# Nanobody variants against the chaperone NapD

The target was NapD, a chaperone from Cereibacter. Its site consisted mainly of strands carrying both hydrophobic and acidic side chains, bordered by loop and helical residues.

Target sequence: MREPEAHISSAILRVRPGEEAAVVRRVMAVPGCEVAAAGEGRLVVLIETESRGATGAALTELTLLEGVHSACMVYEQVEALKTLGEKA

Starting nanobody (VHH), 121 residues: QVQLVESGGGLVQAGGSLRLSCAASGFSLKFAYTHWYRQAPGKEREWVAAITPIKGTTHYADSVKGRFTISRDNAKNTVYLQMNSLKPEDTAVYYCNVNAIDRGGLGQSYWGQGTQVTVSS

All structures and changes in binding were predicted by computation, and none was checked by measurement. Numbering runs sequentially along each chain and follows no antibody scheme. Each variant was made from, and compared with, the template, meaning the best design up to that point.

## CDR2 and the flank of CDR3

Mutating histidine 59 to tyrosine in CDR2 left predicted binding about the same. The histidine had no steady target contact, and the tyrosine only grazed NapD's Pro4, Glu5 and Ala6, probably too lightly to matter. The mutation was not kept.

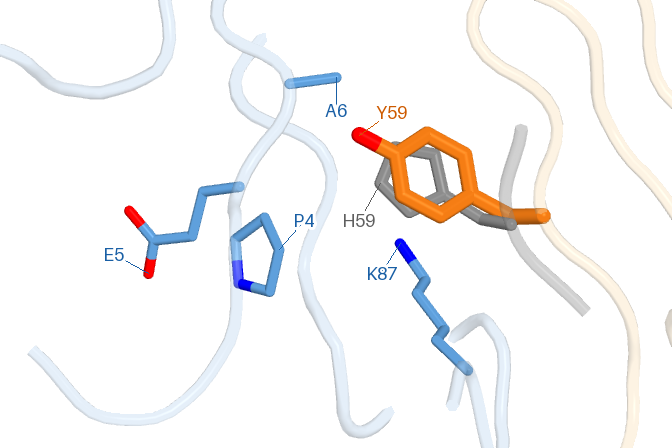
Histidine 59 (gray) to tyrosine (orange), with target residues Pro4, Glu5, Ala6 and Lys87 in blue. The close-ups each come from a single predicted structure, whose polar contacts are dashed; only those that persist from model to model count as bonds in the text.

Serine 109 to glycine, in CDR3, gave a far poorer predicted binder that could not be placed reliably on the target. The serine had made no stable contact with NapD, so contacts did not explain the result. Glycine may have made the loop too flexible.

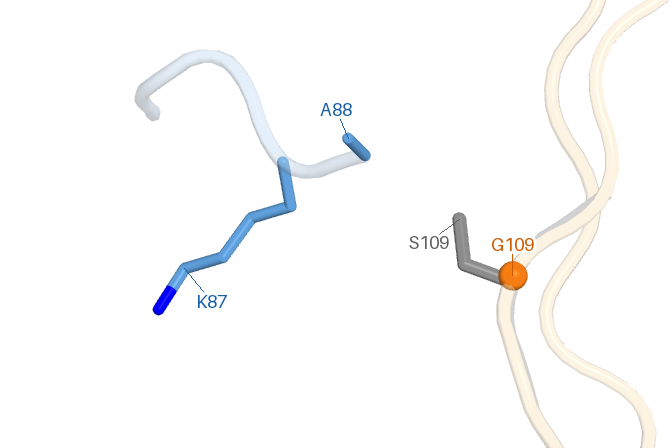
Serine 109 to glycine, overlaid on the template's pose, with target Lys87 and Ala88.

With glycine 107 changed to proline, the modelled interface held level and the template stayed. Proline rested against target Tyr75, which glycine had only brushed. Binder Leu106 gained contact with target Val74 while binder Ile101 lost Tyr75, so the changes may have cancelled.

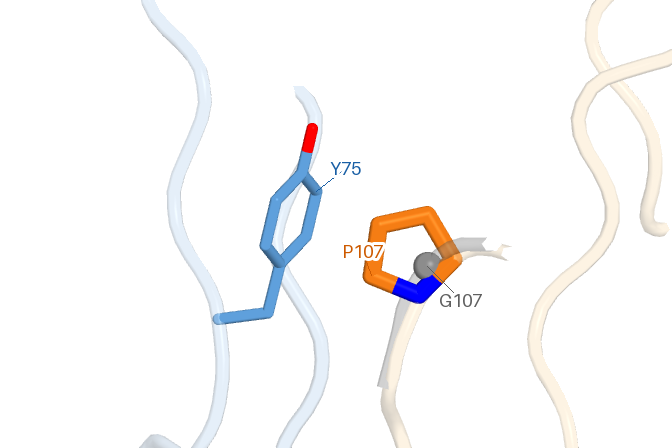
Glycine 107 to proline, with target Tyr75.

Changing threonine 52 to isoleucine in CDR2 made the modelled interface deteriorate sharply, and no dependable pose emerged. Threonine had hydrogen-bonded to target Glu48. Isoleucine is bulkier and lacks a hydroxyl, which probably made it a poor neighbour for that carboxylate.

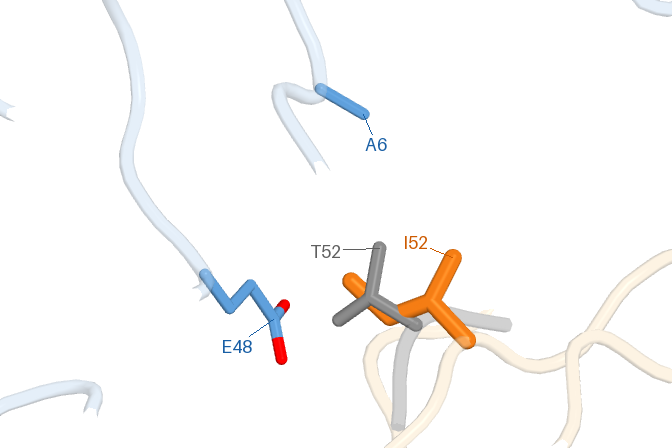
Threonine 52 to isoleucine, with target Ala6 and Glu48.

## The strand surface around target Leu46

The isoleucine 54 to alanine variant was a poorer predicted binder. Isoleucine had spread across target Gly32, Cys33, Glu34, Leu46 and Glu48. Alanine retained only the packing and backbone hydrogen bond with Glu48, and binder Ile101 lost target Leu46. A methyl group seemed too small to cover this patch.

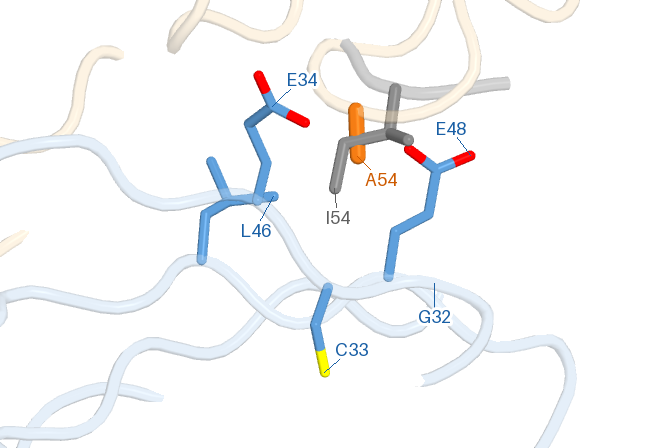
Isoleucine 54 to alanine, with target Gly32, Cys33, Glu34, Leu46 and Glu48.

Isoleucine 101 to tyrosine, in CDR3, caused the modelled interface to deteriorate. The ring kept target Leu46 and Tyr75, exchanged Ser10 for Ile8 and hydrogen-bonded to Gln77, while binder Pro53 lost its contact with Leu46. The new bond apparently did not make up for the rearranged packing.

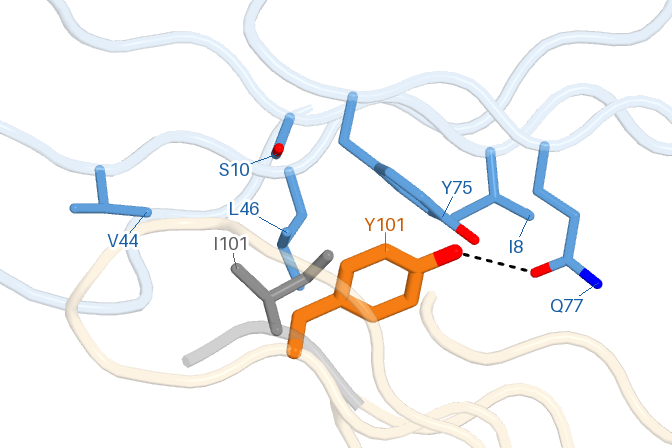
Isoleucine 101 to tyrosine, with target Ile8, Ser10, Leu46, Tyr75 and Gln77.

Phenylalanine 31 to methionine, lysine 55 to isoleucine and leucine 106 to proline together produced a much poorer predicted binder. Met31 touched target Ala36 in place of Val35, Ile55 gained target Gly32 but lacked the lysine's salt bridge to Glu50, and Pro106 lay against target Tyr75. The pose shifted, and although new contacts formed, binder Trp47, Pro53 and Ile101 lost target Leu84, Leu46 and Ser10, respectively. No single mutation could be blamed.

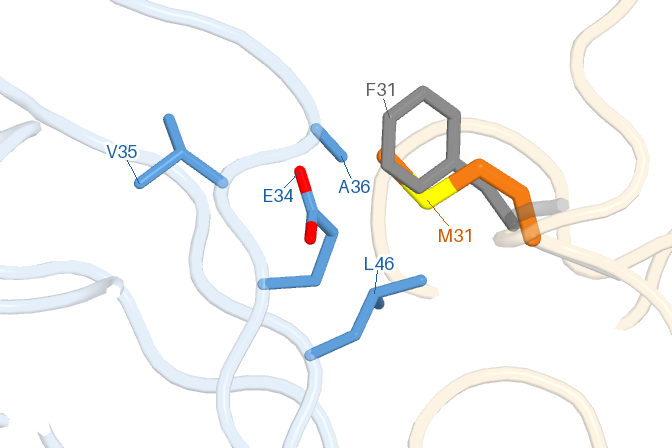
Phenylalanine 31 to methionine, with target Glu34, Val35, Ala36 and Leu46.

Phenylalanine 31 to leucine, in CDR1, gave a better predicted binder and became the template. Leucine preserved contact with target Glu34 and Leu46 and traded Val35 for Ala36. Its compact, branched shape may have fitted the strands more comfortably. Methionine had reached the same residues in the preceding variant, so these contacts alone did not ensure a gain.

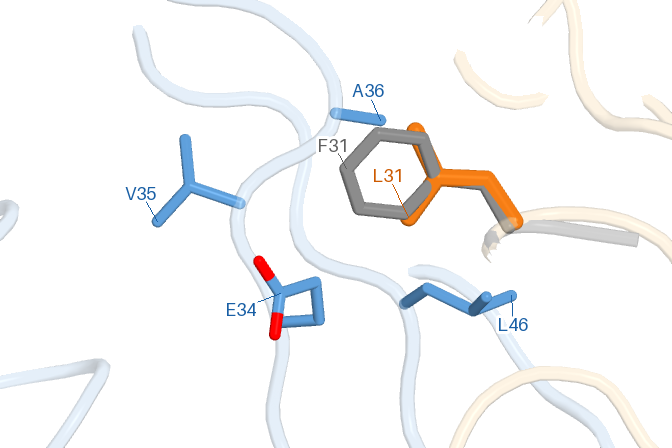
Phenylalanine 31 to leucine, with target Glu34, Val35, Ala36 and Leu46.

Predicted binding was essentially unchanged by arginine 103 to methionine, which was not carried forward. The arginine had skimmed target Val44, whereas methionine met Ala37 and made a backbone hydrogen bond to Arg42. These added CDR3 contacts brought no evident benefit.

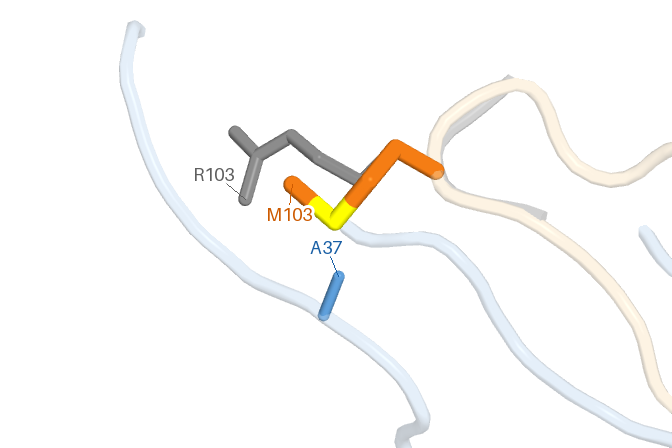
Arginine 103 to methionine, with target Ala37.

## Target Glu48 and the helical edge

The modelled interface deteriorated when threonine 52 to isoleucine was combined with asparagine 99 to phenylalanine and leucine 106 to asparagine. Phe99 replaced a faint contact at target Gln77 with packing against Ile8, Tyr75 and Leu84, while Asn106 stayed marginal. Ile52 met target Leu81, but the hydrogen bonds from binder positions 52 and 54 to target Glu48 disappeared. Binder Tyr33 formed one instead. Disturbance around Glu48 was a plausible cause, though the mutations were not separated.

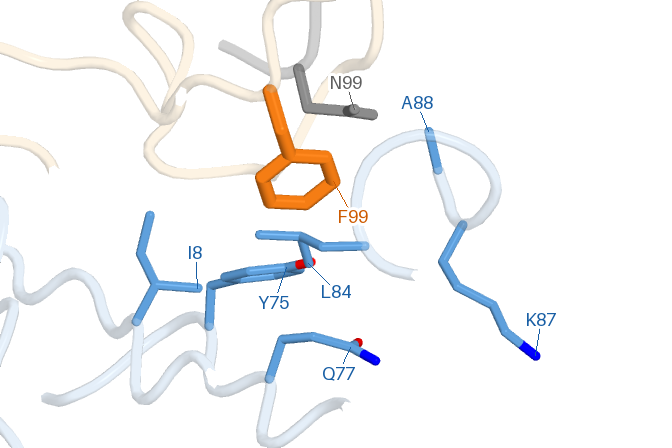
Asparagine 99 to phenylalanine, with target Ile8, Tyr75, Gln77 and Leu84.

Tyrosine 33 to leucine, lysine 55 to phenylalanine and histidine 59 to tyrosine improved the modelled interface, and all three entered the template. Leu33 contacted target Glu79, whereas tyrosine had covered Ala6 and Ile8. Phe55 added target Gly32 while keeping the packing and backbone hydrogen bond at Glu48. Tyr59 lay against target Leu81, as histidine had in the outgoing template. Broader nonpolar coverage by CDR2 may have helped, but the gain belonged to the set.

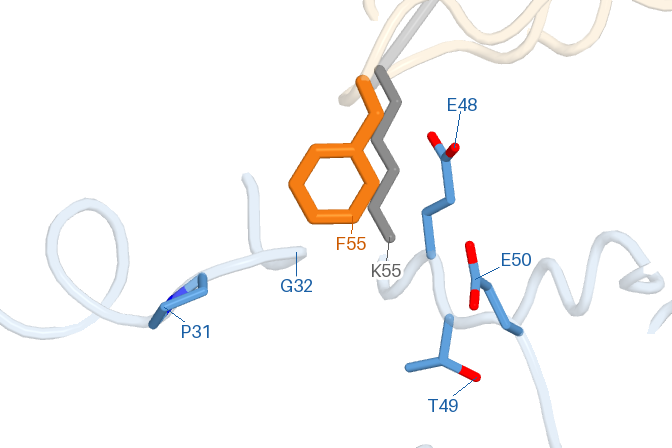
Lysine 55 to phenylalanine, with target Pro31, Gly32, Glu48, Thr49 and Glu50.

A variant carrying proline 53 to arginine, isoleucine 54 to methionine and tyrosine 59 to valine was a far poorer predicted binder, with no trustworthy placement. In the template, Pro53 had sat on target Ile8 and Leu46, Ile54 on the adjoining patch and Tyr59 on target Leu81. Putting a long, charged side chain on a hydrophobic spot may have been costly, although the other mutations could have contributed.

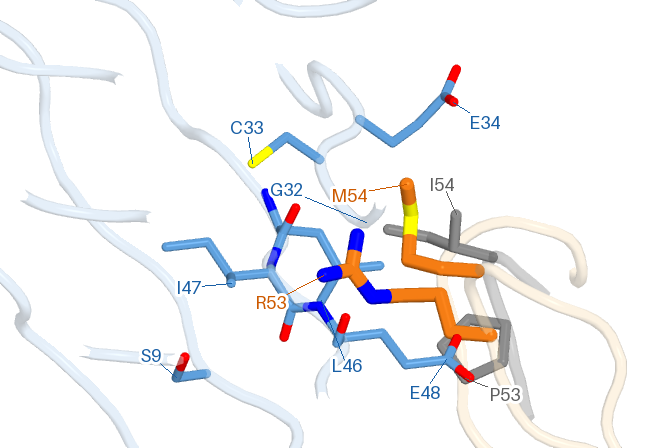
Proline 53 to arginine and isoleucine 54 to methionine, overlaid on the template's pose, with target Gly32, Glu34, Leu46 and Glu48.

## The loops around target Glu34 and Tyr75

Leucine 31 to lysine, threonine 52 to isoleucine and tyrosine 59 to lysine made the modelled interface deteriorate greatly. Lys31 kept target Glu34 and hydrogen-bonded to the Val35 backbone, but lost Ala36 and Leu46, as did binder Ile101. Ile52 touched target Ala6, Glu48 and Leu81 without threonine's hydrogen bond, and Lys59 remained on Leu81. Added positive charge apparently could not offset these losses, despite the acidic site.

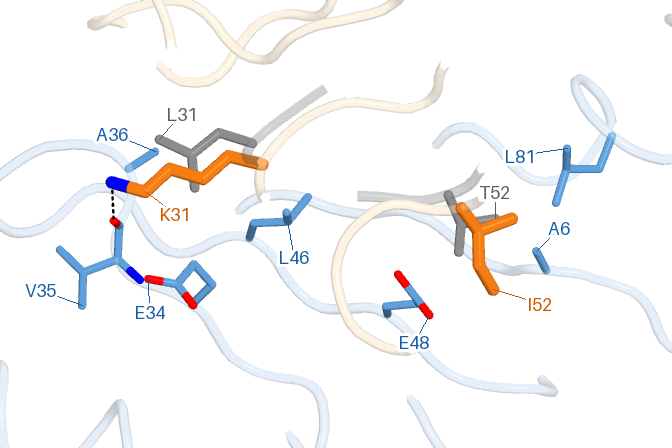
Leucine 31 to lysine and threonine 52 to isoleucine, with target Glu34, Val35, Leu46, Glu48 and Leu81.

Combining leucine 31 to phenylalanine, tyrosine 59 to phenylalanine and leucine 106 to valine yielded a comparable predicted binder, and the template was retained. Phe31 added target Val35, Phe59 added target Ala6, and binder Ile54 reached target Ile47. Val106 stayed as peripheral as leucine. The earlier advantage of Leu31 may have depended on its surroundings or been masked by the accompanying mutations.

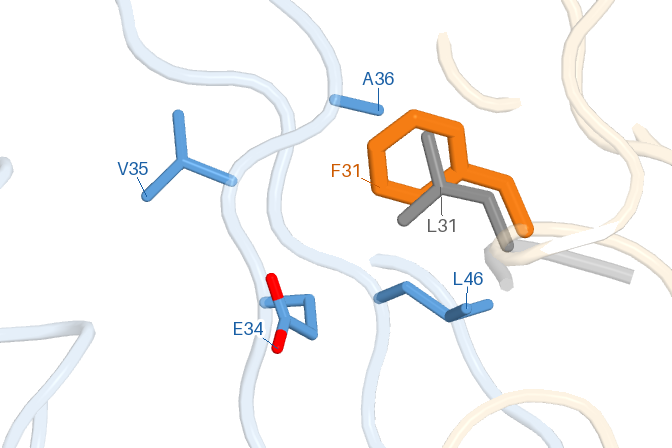
Leucine 31 to phenylalanine, with target Glu34, Val35, Ala36 and Leu46.

Leucine 31 to isoleucine, leucine 33 to tyrosine and leucine 106 to glycine resulted in a poorer predicted binder. Ile31 kept leucine's partners, Tyr33 returned from target Glu79 to Ala6 and Ile8, and Gly106 only brushed target Tyr75. Binder Ile101 lost target Ala36. These modest shifts did not identify a cause.

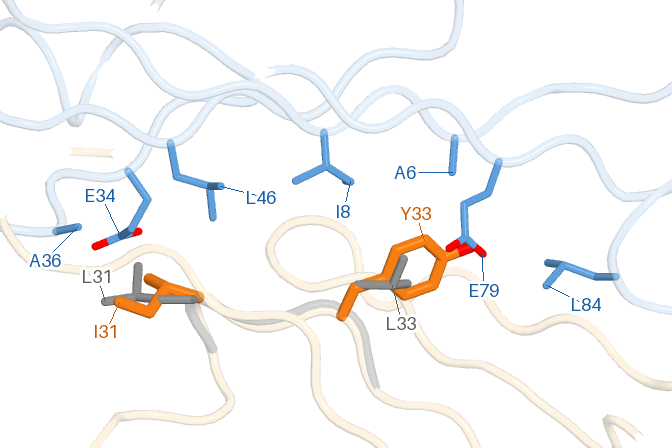
Leucine 31 to isoleucine and leucine 33 to tyrosine, with target Ala6, Ile8, Ala36, Leu46 and Glu79.

With isoleucine 54 to tyrosine, glycine 105 to lysine and glycine 107 to isoleucine, the modelled interface deteriorated severely and no convincing pose remained. Ile54 had fitted against target Gly32 through Glu34, Leu46 and Glu48, Gly105 had made a backbone hydrogen bond to target Ser10, and Gly107 had grazed target Tyr75. Every replacement added bulk, so crowding or an altered CDR3 shape was possible.

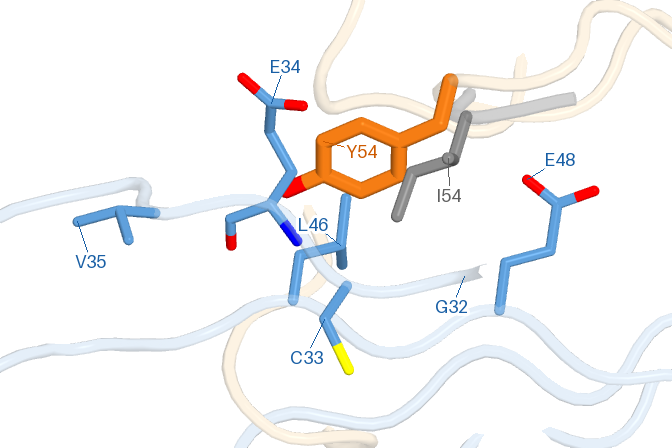
Isoleucine 54 to tyrosine, overlaid on the template's pose, with target Gly32, Cys33, Glu34, Leu46 and Glu48.

## The whole interface

The best design carried phenylalanine 31 to leucine, tyrosine 33 to leucine, lysine 55 to phenylalanine and histidine 59 to tyrosine. It was a better predicted binder than the starting nanobody, and its interface was modelled with moderate confidence.

Final sequence: QVQLVESGGGLVQAGGSLRLSCAASGFSLKLALTHWYRQAPGKEREWVAAITPIFGTTYYADSVKGRFTISRDNAKNTVYLQMNSLKPEDTAVYYCNVNAIDRGGLGQSYWGQGTQVTVSS

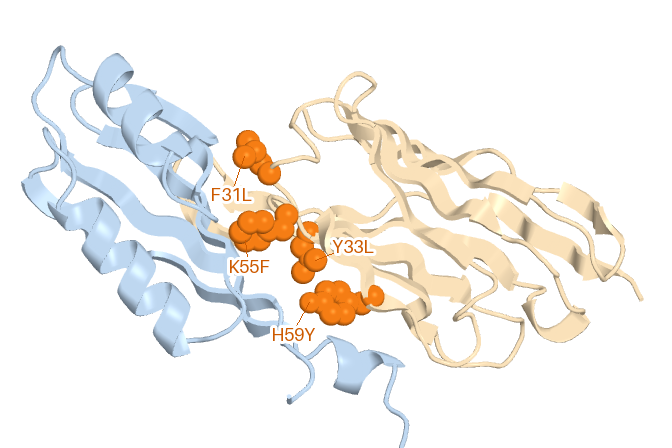
The final complex, with NapD in pale blue, the nanobody in pale orange and the mutated side chains as orange spheres.

The predictions favored a binder that covered the strands around target Leu46 with moderately sized nonpolar side chains while hydrogen-bonding to target Glu48. CDR2 carried much of this, through a small hydroxyl-bearing residue at 52, proline at 53, a branched hydrophobe at 54 and backbone bonds from 54 and 55. Binder Leu31 and Ile101 completed the cover, Gly105 bonded to target Ser10, and Trp47 and Tyr59 met the helical edge. Leu33, Phe55 and Tyr59 were supported only as a group.

The predictions disfavored isoleucine at binder position 52 in every setting tried, as well as alanine at 54, tyrosine at 101 and glycine at 109. Combinations that put charge at 31 or 53, or added bulk at 54, 105 and 107 together, also fared badly. Extra peripheral contacts alone offered little predicted gain.